# A nanobody against a dinitrogenase iron-molybdenum cofactor biosynthesis protein

The surface this nanobody covers takes in the N-terminus, neighboring strands, loops and helical edges of its target, a dinitrogenase iron-molybdenum cofactor biosynthesis protein from Thermodesulfobacteriota. All structures and binding outcomes here are computed predictions, not laboratory measurements.

Target sequence: MTRKTIAVPSMHPGGLDAMRAGHFGHCDVFTLVSVENNEIKDITIVENPPHTQGGCIGPVNTLYSNGAHALIVGGIGMRPLMGFRQYGIDVYYGPQGETVREVVDLLLRGELELIGDHQVCGGGGRMM

Starting nanobody: QVQLQESGGGLVQPGGSLRLSCAASGSVSGISEMGWYRQVPGKERELVATIRLFGLIIFADSARGRFTISRGNAKNTVYLQMNNLKPEDTAVYYCWSGLPGRIFADTWGQGTQVTVSS

A model of the two together, with the target as the first chain:
């Protein structure tokens, strides 16, 4: 398995032990987790762009420019979802209450599913 | 399905150059990233370089400055220009493609041998 970068919207300060942000557009930072051969190799913390209002296109461009191959979210609106799809960045649904490490481990075990169009309005104040 | 076909490998003297080409065929409309890995017998495949849809390029440190990667006009072909080749560059070079929706599913070519020998 080749090296991949997994983005996880995170509460400050980010990192593997940080709690995930509940909504894509309202995170303090993104934790970018490098994985290879089914193992976590390193991390990078990227600031959520200061201009973003509720998870629009700015963060999509930022994550692409930082090499993200996938994103794990608890919720996402249709507009940013379409942006990720155009860049070829996969968007997975991750359950709430997990740390960054825990949801990345779930992804590595194949336990998360890609978000479908019908899931974009799926929970608790998340953007469509 | 996507099929990848490499060409351009061969025997070259140290300090020489080779250009590898890879053509993708089949269901190519979903290809988001293409590139090259290499493998010395008994070792794991290692990254050489990749290029993404909008031109983001990643090089291994060993390739930086000596190799360049580009995509063809139709974006279903990738080229690796290898300059100043060294004996440690001897390996099988594999074309590689990443697909959206299958982040951990890699597509590989059959490989082309590059031998750098005096």
């Amino acid at each position: 398995m080749t090296r991949k970068t997994i983005a996880v919207p995170s509460m400050h300060p980010g990192g593997l032990d940080a709690m995930r942000a509940g909504h894509f557009g309202h995170c303090d930072v993104f934790t970018l987790v490098s994985v290879e051969n089914n193992e976590i190799k390193d991390i990078t913390i990227v600031e959520n762009p200061p201009h973003t209002q509720g998870g629009c296109i700015g963060p999509v461009n930022t994550l692409y420019s930082n090499g993200a191959h996938a994103l794990i979210v608890g919720g996402i609106g249709m507009r940013p979802l379409m942006g990720f799809r155009q860049y070829g960045i996969d968007v997975y649904y991750g359950p709430q209450g997990e740390t960054v490490r825990e949801v990345v481990d779930l992804l590595l075990r194949g336990e998360l599913e890609l978000i479908g169009d019908h899931q974009v309005c799926g929970g608790g104040g998340r953007m469509m | 399905q996507v099929q990848l076909q490499e060409s351009g490998g061969g025997l070259v003297q140290p300090g020489g150059s080779l250009r590898l080409s890879c053509a993708a065929s089949g269901s190519v409309s979903g290809i988001s990233e293409m590139g090259w890995y290499r493998q010395v017998p008994g070792k794991e495949r290692e990254l050489v370089a990749t290029i993404r849809l909008f031109g983001l390029i990643i090089f291994a440190d060993s390739a930086r400055g000596r190799f360049t990667i580009s995509r063809g006009n139709a974006k279903n072909t990738v080229y690796l220009q290898m300059n100043n080749l060294k004996p440690e560059d001897t390996a099988v070079y594999y074309c590689w493609s990443g697909l959206p929706g299958r982040i951990f599913a890699d597509t590989w070519g059959q490989g082309t041998q590059v031998t750098v020998s005096s």

Residues are numbered sequentially along each chain, not by an antibody scheme. The binder's CDR2 lies against target Y64 and Y87, while its CDR3 reaches target T2, K4 and D90 and a hydrophobic patch around L107. Every substitution is in the binder, and each mutant is built on the current lead, initially the starting nanobody.

## The CDR2 turn and the CDR3 hydrophobic contact

Predicted binding after L53->Y + F54->P is essentially unchanged. Y53 forms a backbone hydrogen bond to target Y64, which leucine only grazed. P54 loses phenylalanine's backbone bond to Y64 but still rests against Y64 and Y87, so the changes may offset each other.

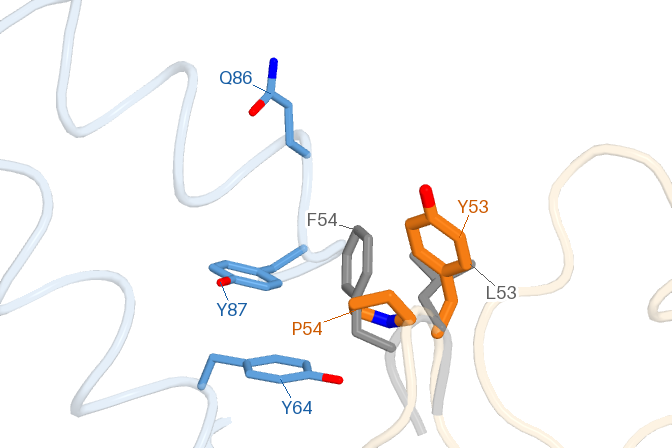
L53->Y + F54->P beside target Y64, Q86 and Y87, with old side chains gray, new ones orange and target residues blue. These views use one predicted model apiece and draw its polar contacts as dashes; the text goes by what most predictions agree on, which may be fewer bonds.

Compared with the current lead, F54->Y + F104->R shows a large loss of predicted affinity. No reliable pose emerges. F104 had covered target M1, L107 and L108, a nonpolar surface that plausibly suits arginine poorly, although Y54 may contribute.

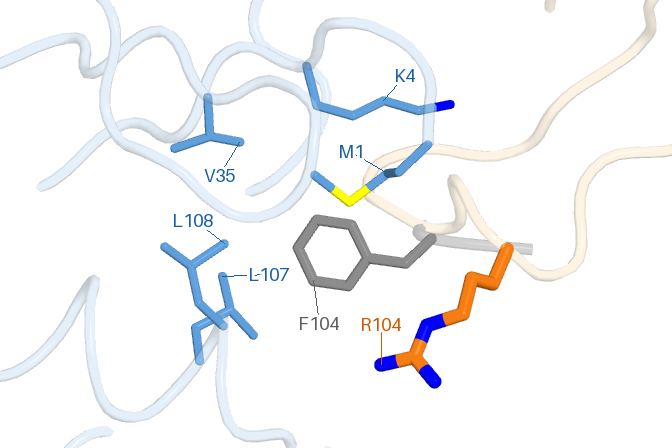
F104->R overlaid on the earlier pose, near target M1, V35, L107 and L108.

Following F54->L + F104->L, modelled binding is about the same. L54 retains the contacts with target Y64 and Y87, while L104 keeps M1 and L108 but gives up L107. Neither position appears to require an aromatic ring.

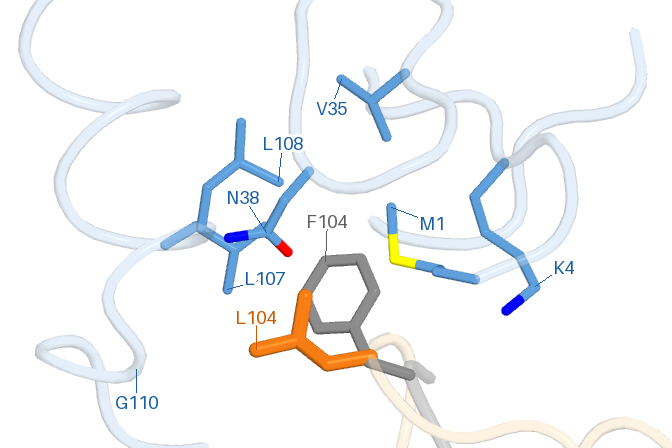
F104->L near target M1, V35, L107 and L108.

The P100->D + F104->V mutant is predicted to engage the target far less strongly than the current lead. V104 scarcely reaches target M1, and binder I103 loses its backbone bond to target K4. D100 loosens proline's contact with target G88 and brings a negative charge near target D90. Either substitution could be responsible.

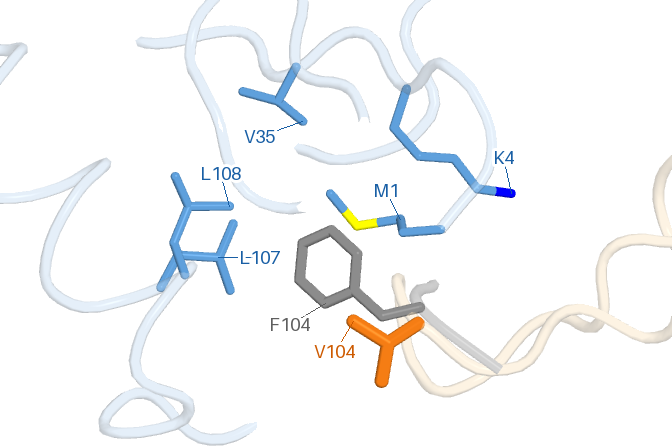
F104->V near target M1, L107 and L108.

With L53->I + L56->M, the predicted hold is looser. I53 settles against target Y87, and M56 extends from target Y64 to S65 and G67. Binder R52, however, loses its hydrogen bond to the G67 backbone. Added contact evidently does not guarantee a gain.

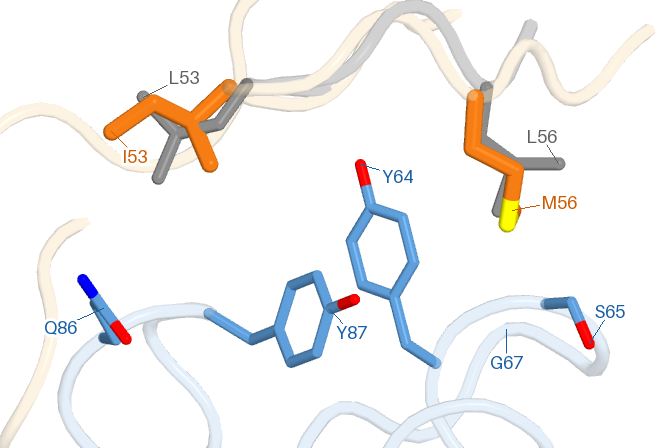
L53->I + L56->M beside target Y64, S65, G67 and Y87.

In predicted binding, L56->F + W96->M is neither a gain nor a loss. F56 also spreads onto target S65 and G67, adding a backbone bond to Y64, and M96 touches target T2 as tryptophan did. Binder R52 again loses its G67 bond, so that loss alone cannot explain the previous result.

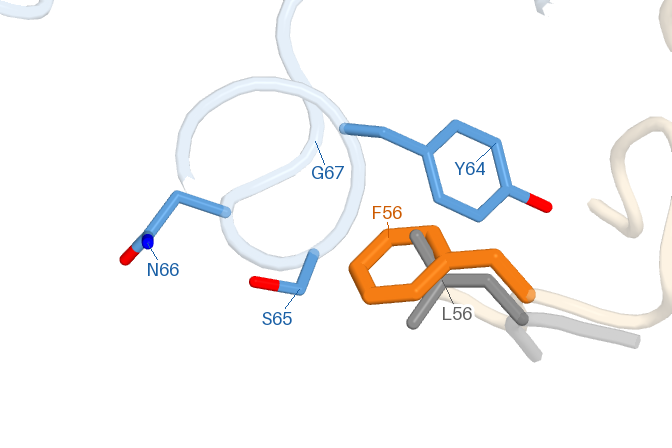
L56->F beside target Y64, S65 and G67.

## The polar contacts of CDR3

Predicted binding after L53->V + D106->Y is reduced. V53 gains contact with target Y87, but Y106 merely brushes target M1. The aspartate had hydrogen-bonded to target T2 and formed a salt bridge with K4, a charge pairing that tyrosine cannot reproduce.

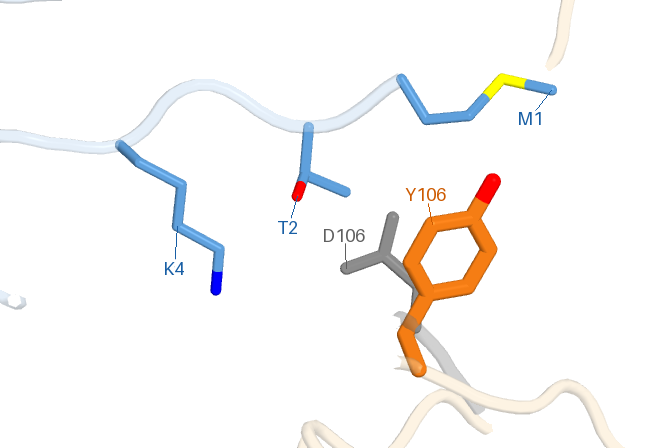
D106->Y near target M1, T2 and K4.

Compared with the current lead, L53->V + G98->R shows a gain in predicted affinity. V53 again meets target Y87. Where glycine made no lasting contact, R98 lies along target K4 and H69 and hydrogen-bonds to the G88 backbone, suggesting that a long side chain can bridge a gap here. This mutant becomes the current lead, and both substitutions are carried forward.

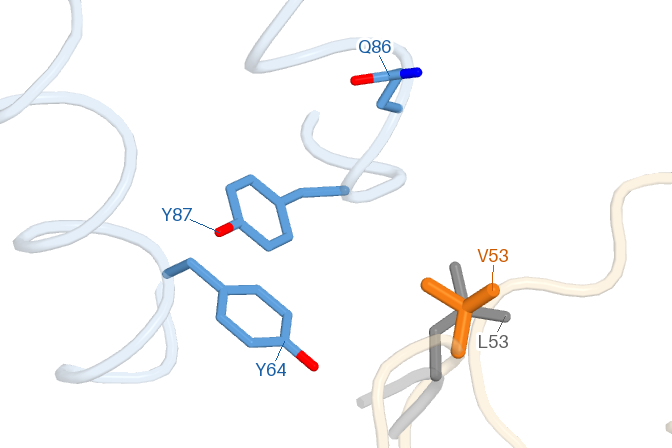
L53->V beside target Y64, Q86 and Y87.

## The surface around target H69

Following R52->K + I103->R, modelled binding is severely impaired, and the complex has no dependable pose. R52 had hydrogen-bonded to the backbone of target G67 and A68, while I103 nestled among target K4, H69, A70 and Y92. Lysine offers less hydrogen-bonding reach, and R103 would put a positive charge beside K4; either could be costly.

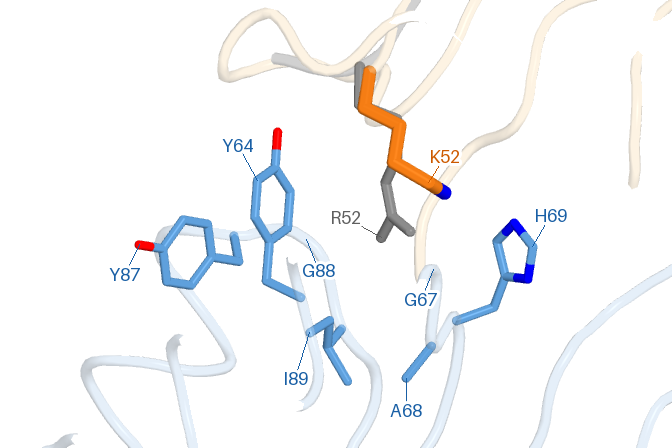
R52->K overlaid on the earlier pose, near target Y64, G67, A68 and H69.

The S32->V + I103->L mutant is predicted to engage the target more strongly than the current lead. V32 rests on target G88, which serine hardly touched. L103 preserves isoleucine's contacts, and binder R52 gains a hydrogen bond to target H69. A closer fit is plausible, though the two contributions cannot be separated. Both substitutions enter the current lead.

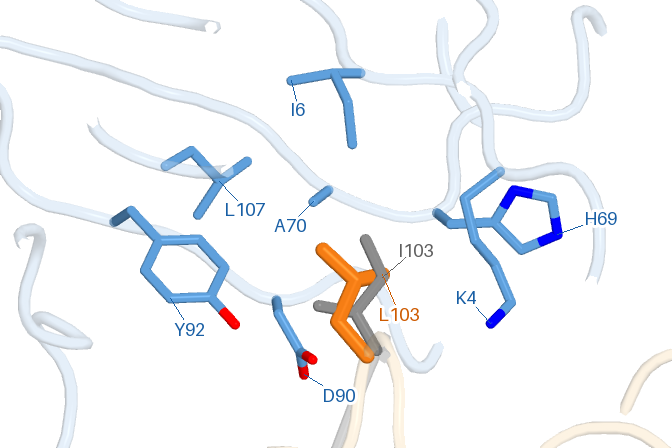
I103->L among target K4, H69, A70 and Y92.

With P100->E + L103->F, the predicted hold is neither tighter nor looser. E100, like proline, only skims target D90. F103 keeps the backbone bond to target K4 and trades H69 for I6 and L107, so this pocket seems to accept a larger hydrophobic group. The lead stands.

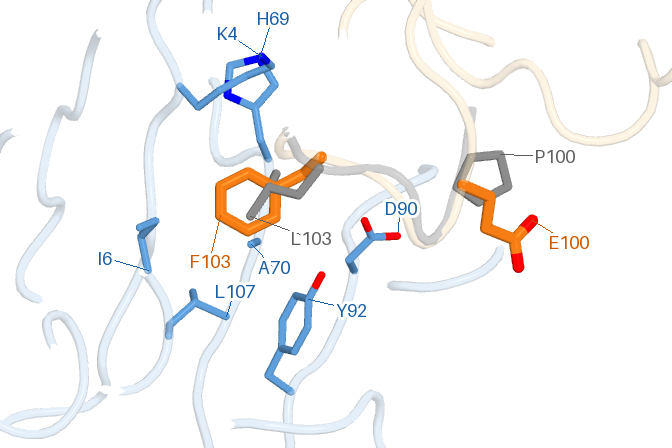
P100->E + L103->F near target K4, I6, D90 and L107.

## Around target Y64 and K4

In predicted binding, F54->A + D106->Y is a large step backward. A54 loses target Q86 but keeps Y64 and Y87. Y106 lies against target T2 and K4 without aspartate's hydrogen bond or salt bridge. Both mutants containing Y106 fare worse, which suggests that packing cannot replace those polar interactions.

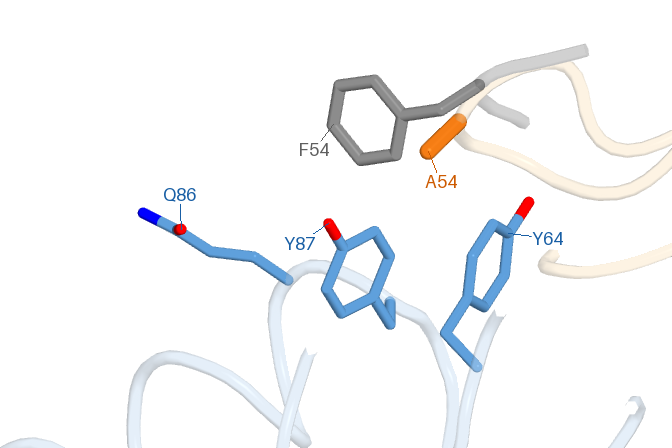
F54->A beside target Y64, Q86 and Y87.

Predicted binding after F54->G + I58->T is improved. G54 gives up phenylalanine's packing but keeps its backbone bond to target Y64, and binder V53 and G55 now form such bonds too. Glycine may let the turn wrap more closely around the tyrosine. Position 58 makes no steady target contact before or after, although an indirect effect remains possible. The current lead takes both substitutions.

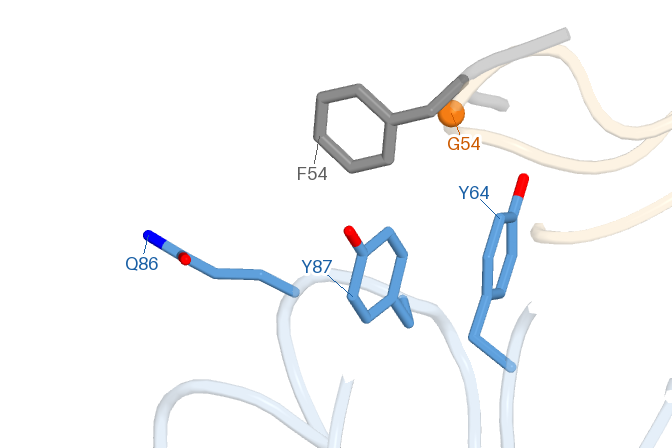
F54->G beside target Y64, Q86 and Y87.

## CDR3 packing and the arginine of CDR2

Compared with the current lead, L103->I + F104->L shows no clear change in predicted affinity. I103 keeps leucine's contacts and adds target I6. L104 retains only target L108, whereas phenylalanine also reached M1, K4, V35 and L107. The contacts do not explain why this loss costs so little. Neither substitution is kept.

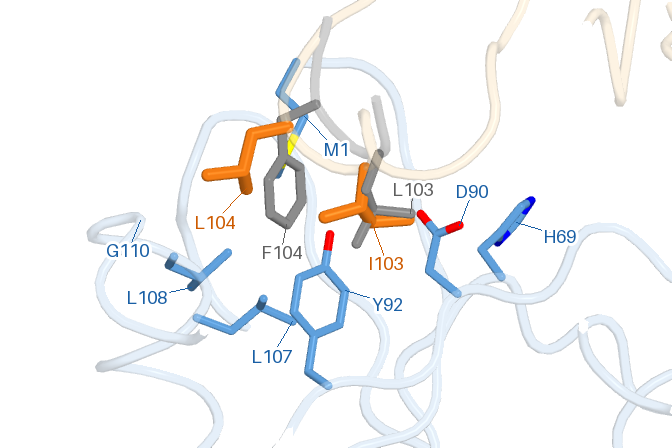
L103->I + F104->L near target H69, Y92, L107 and L108.

Following G101->T + F104->I, modelled binding is greatly impaired. The backbone bond at position 101 moves from target D90 to Y92, and I104 touches only target K4. Binder L103 loses its bond to K4 and its packing against target H69 and A70. Either beta-branched residue could be displacing the loop.

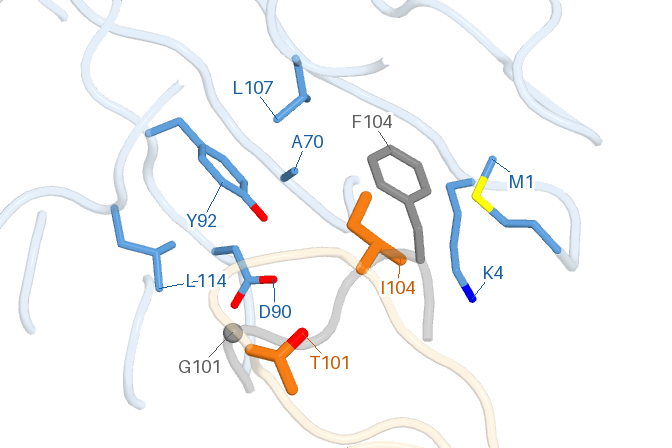
G101->T + F104->I near target K4, D90, Y92 and L107.

The R52->K + L103->I mutant is predicted to engage the target far less strongly than the current lead. I103 reproduces leucine's contacts, while K52 still touches target Y64 but loses both bonds to the G67 and A68 backbone. Because isoleucine was tolerated earlier, lysine is the likelier cause: its single amino group seems unable to stand in for arginine's guanidinium.

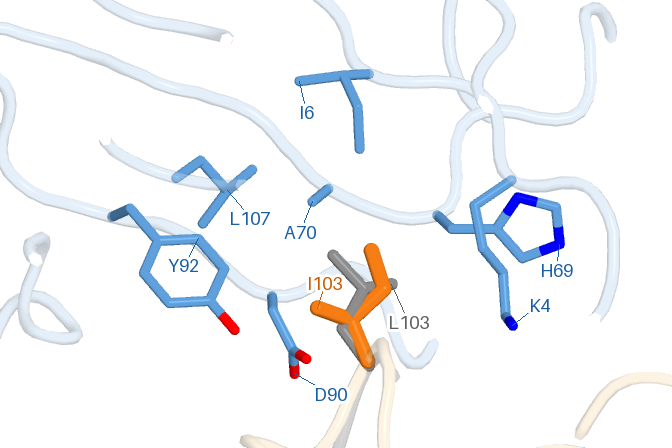
L103->I among target K4, H69, A70 and Y92.

## What the target asks of a binder

The best design carries S32->V + L53->V + F54->G + I58->T + G98->R + I103->L. It is predicted to bind far better than the starting nanobody, with a confidently modelled interface.

Final nanobody: QVQLQESGGGLVQPGGSLRLSCAASGSVSGIVEMGWYRQVPGKERELVATIRVGGLITFADSARGRFTISRGNAKNTVYLQMNNLKPEDTAVYYCWSRLPGRLFADTWGQGTQVTVSS

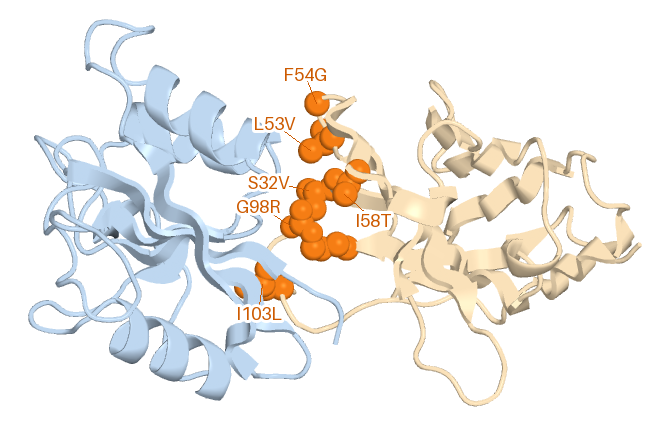
The final complex, with the target pale blue, the binder pale orange and side chains that differ from the start as orange spheres.

In CDR2, the predictions favor arginine at 52 to engage the backbone of target G67 and A68, followed by a turn whose own backbone bonds to target Y64. Valine at 53 and glycine at 54 suit this arrangement. Valine at 32 and arginine at 98 both reach target G88, although each was tested only alongside another substitution.

In CDR3, they favor glycine at 101 beside target D90, a hydrophobic residue at 103 against target A70 and Y92, phenylalanine or leucine at 104 against target L108, and aspartate at 106 for target T2 and K4.

On this paired evidence, the changes to avoid are lysine at 52, tyrosine at 106, arginine at 103 or 104, and beta-branched residues at 101 or 104. Overall, the predictions favor preserving polar anchors and backbone hydrogen bonds over simply adding bulk.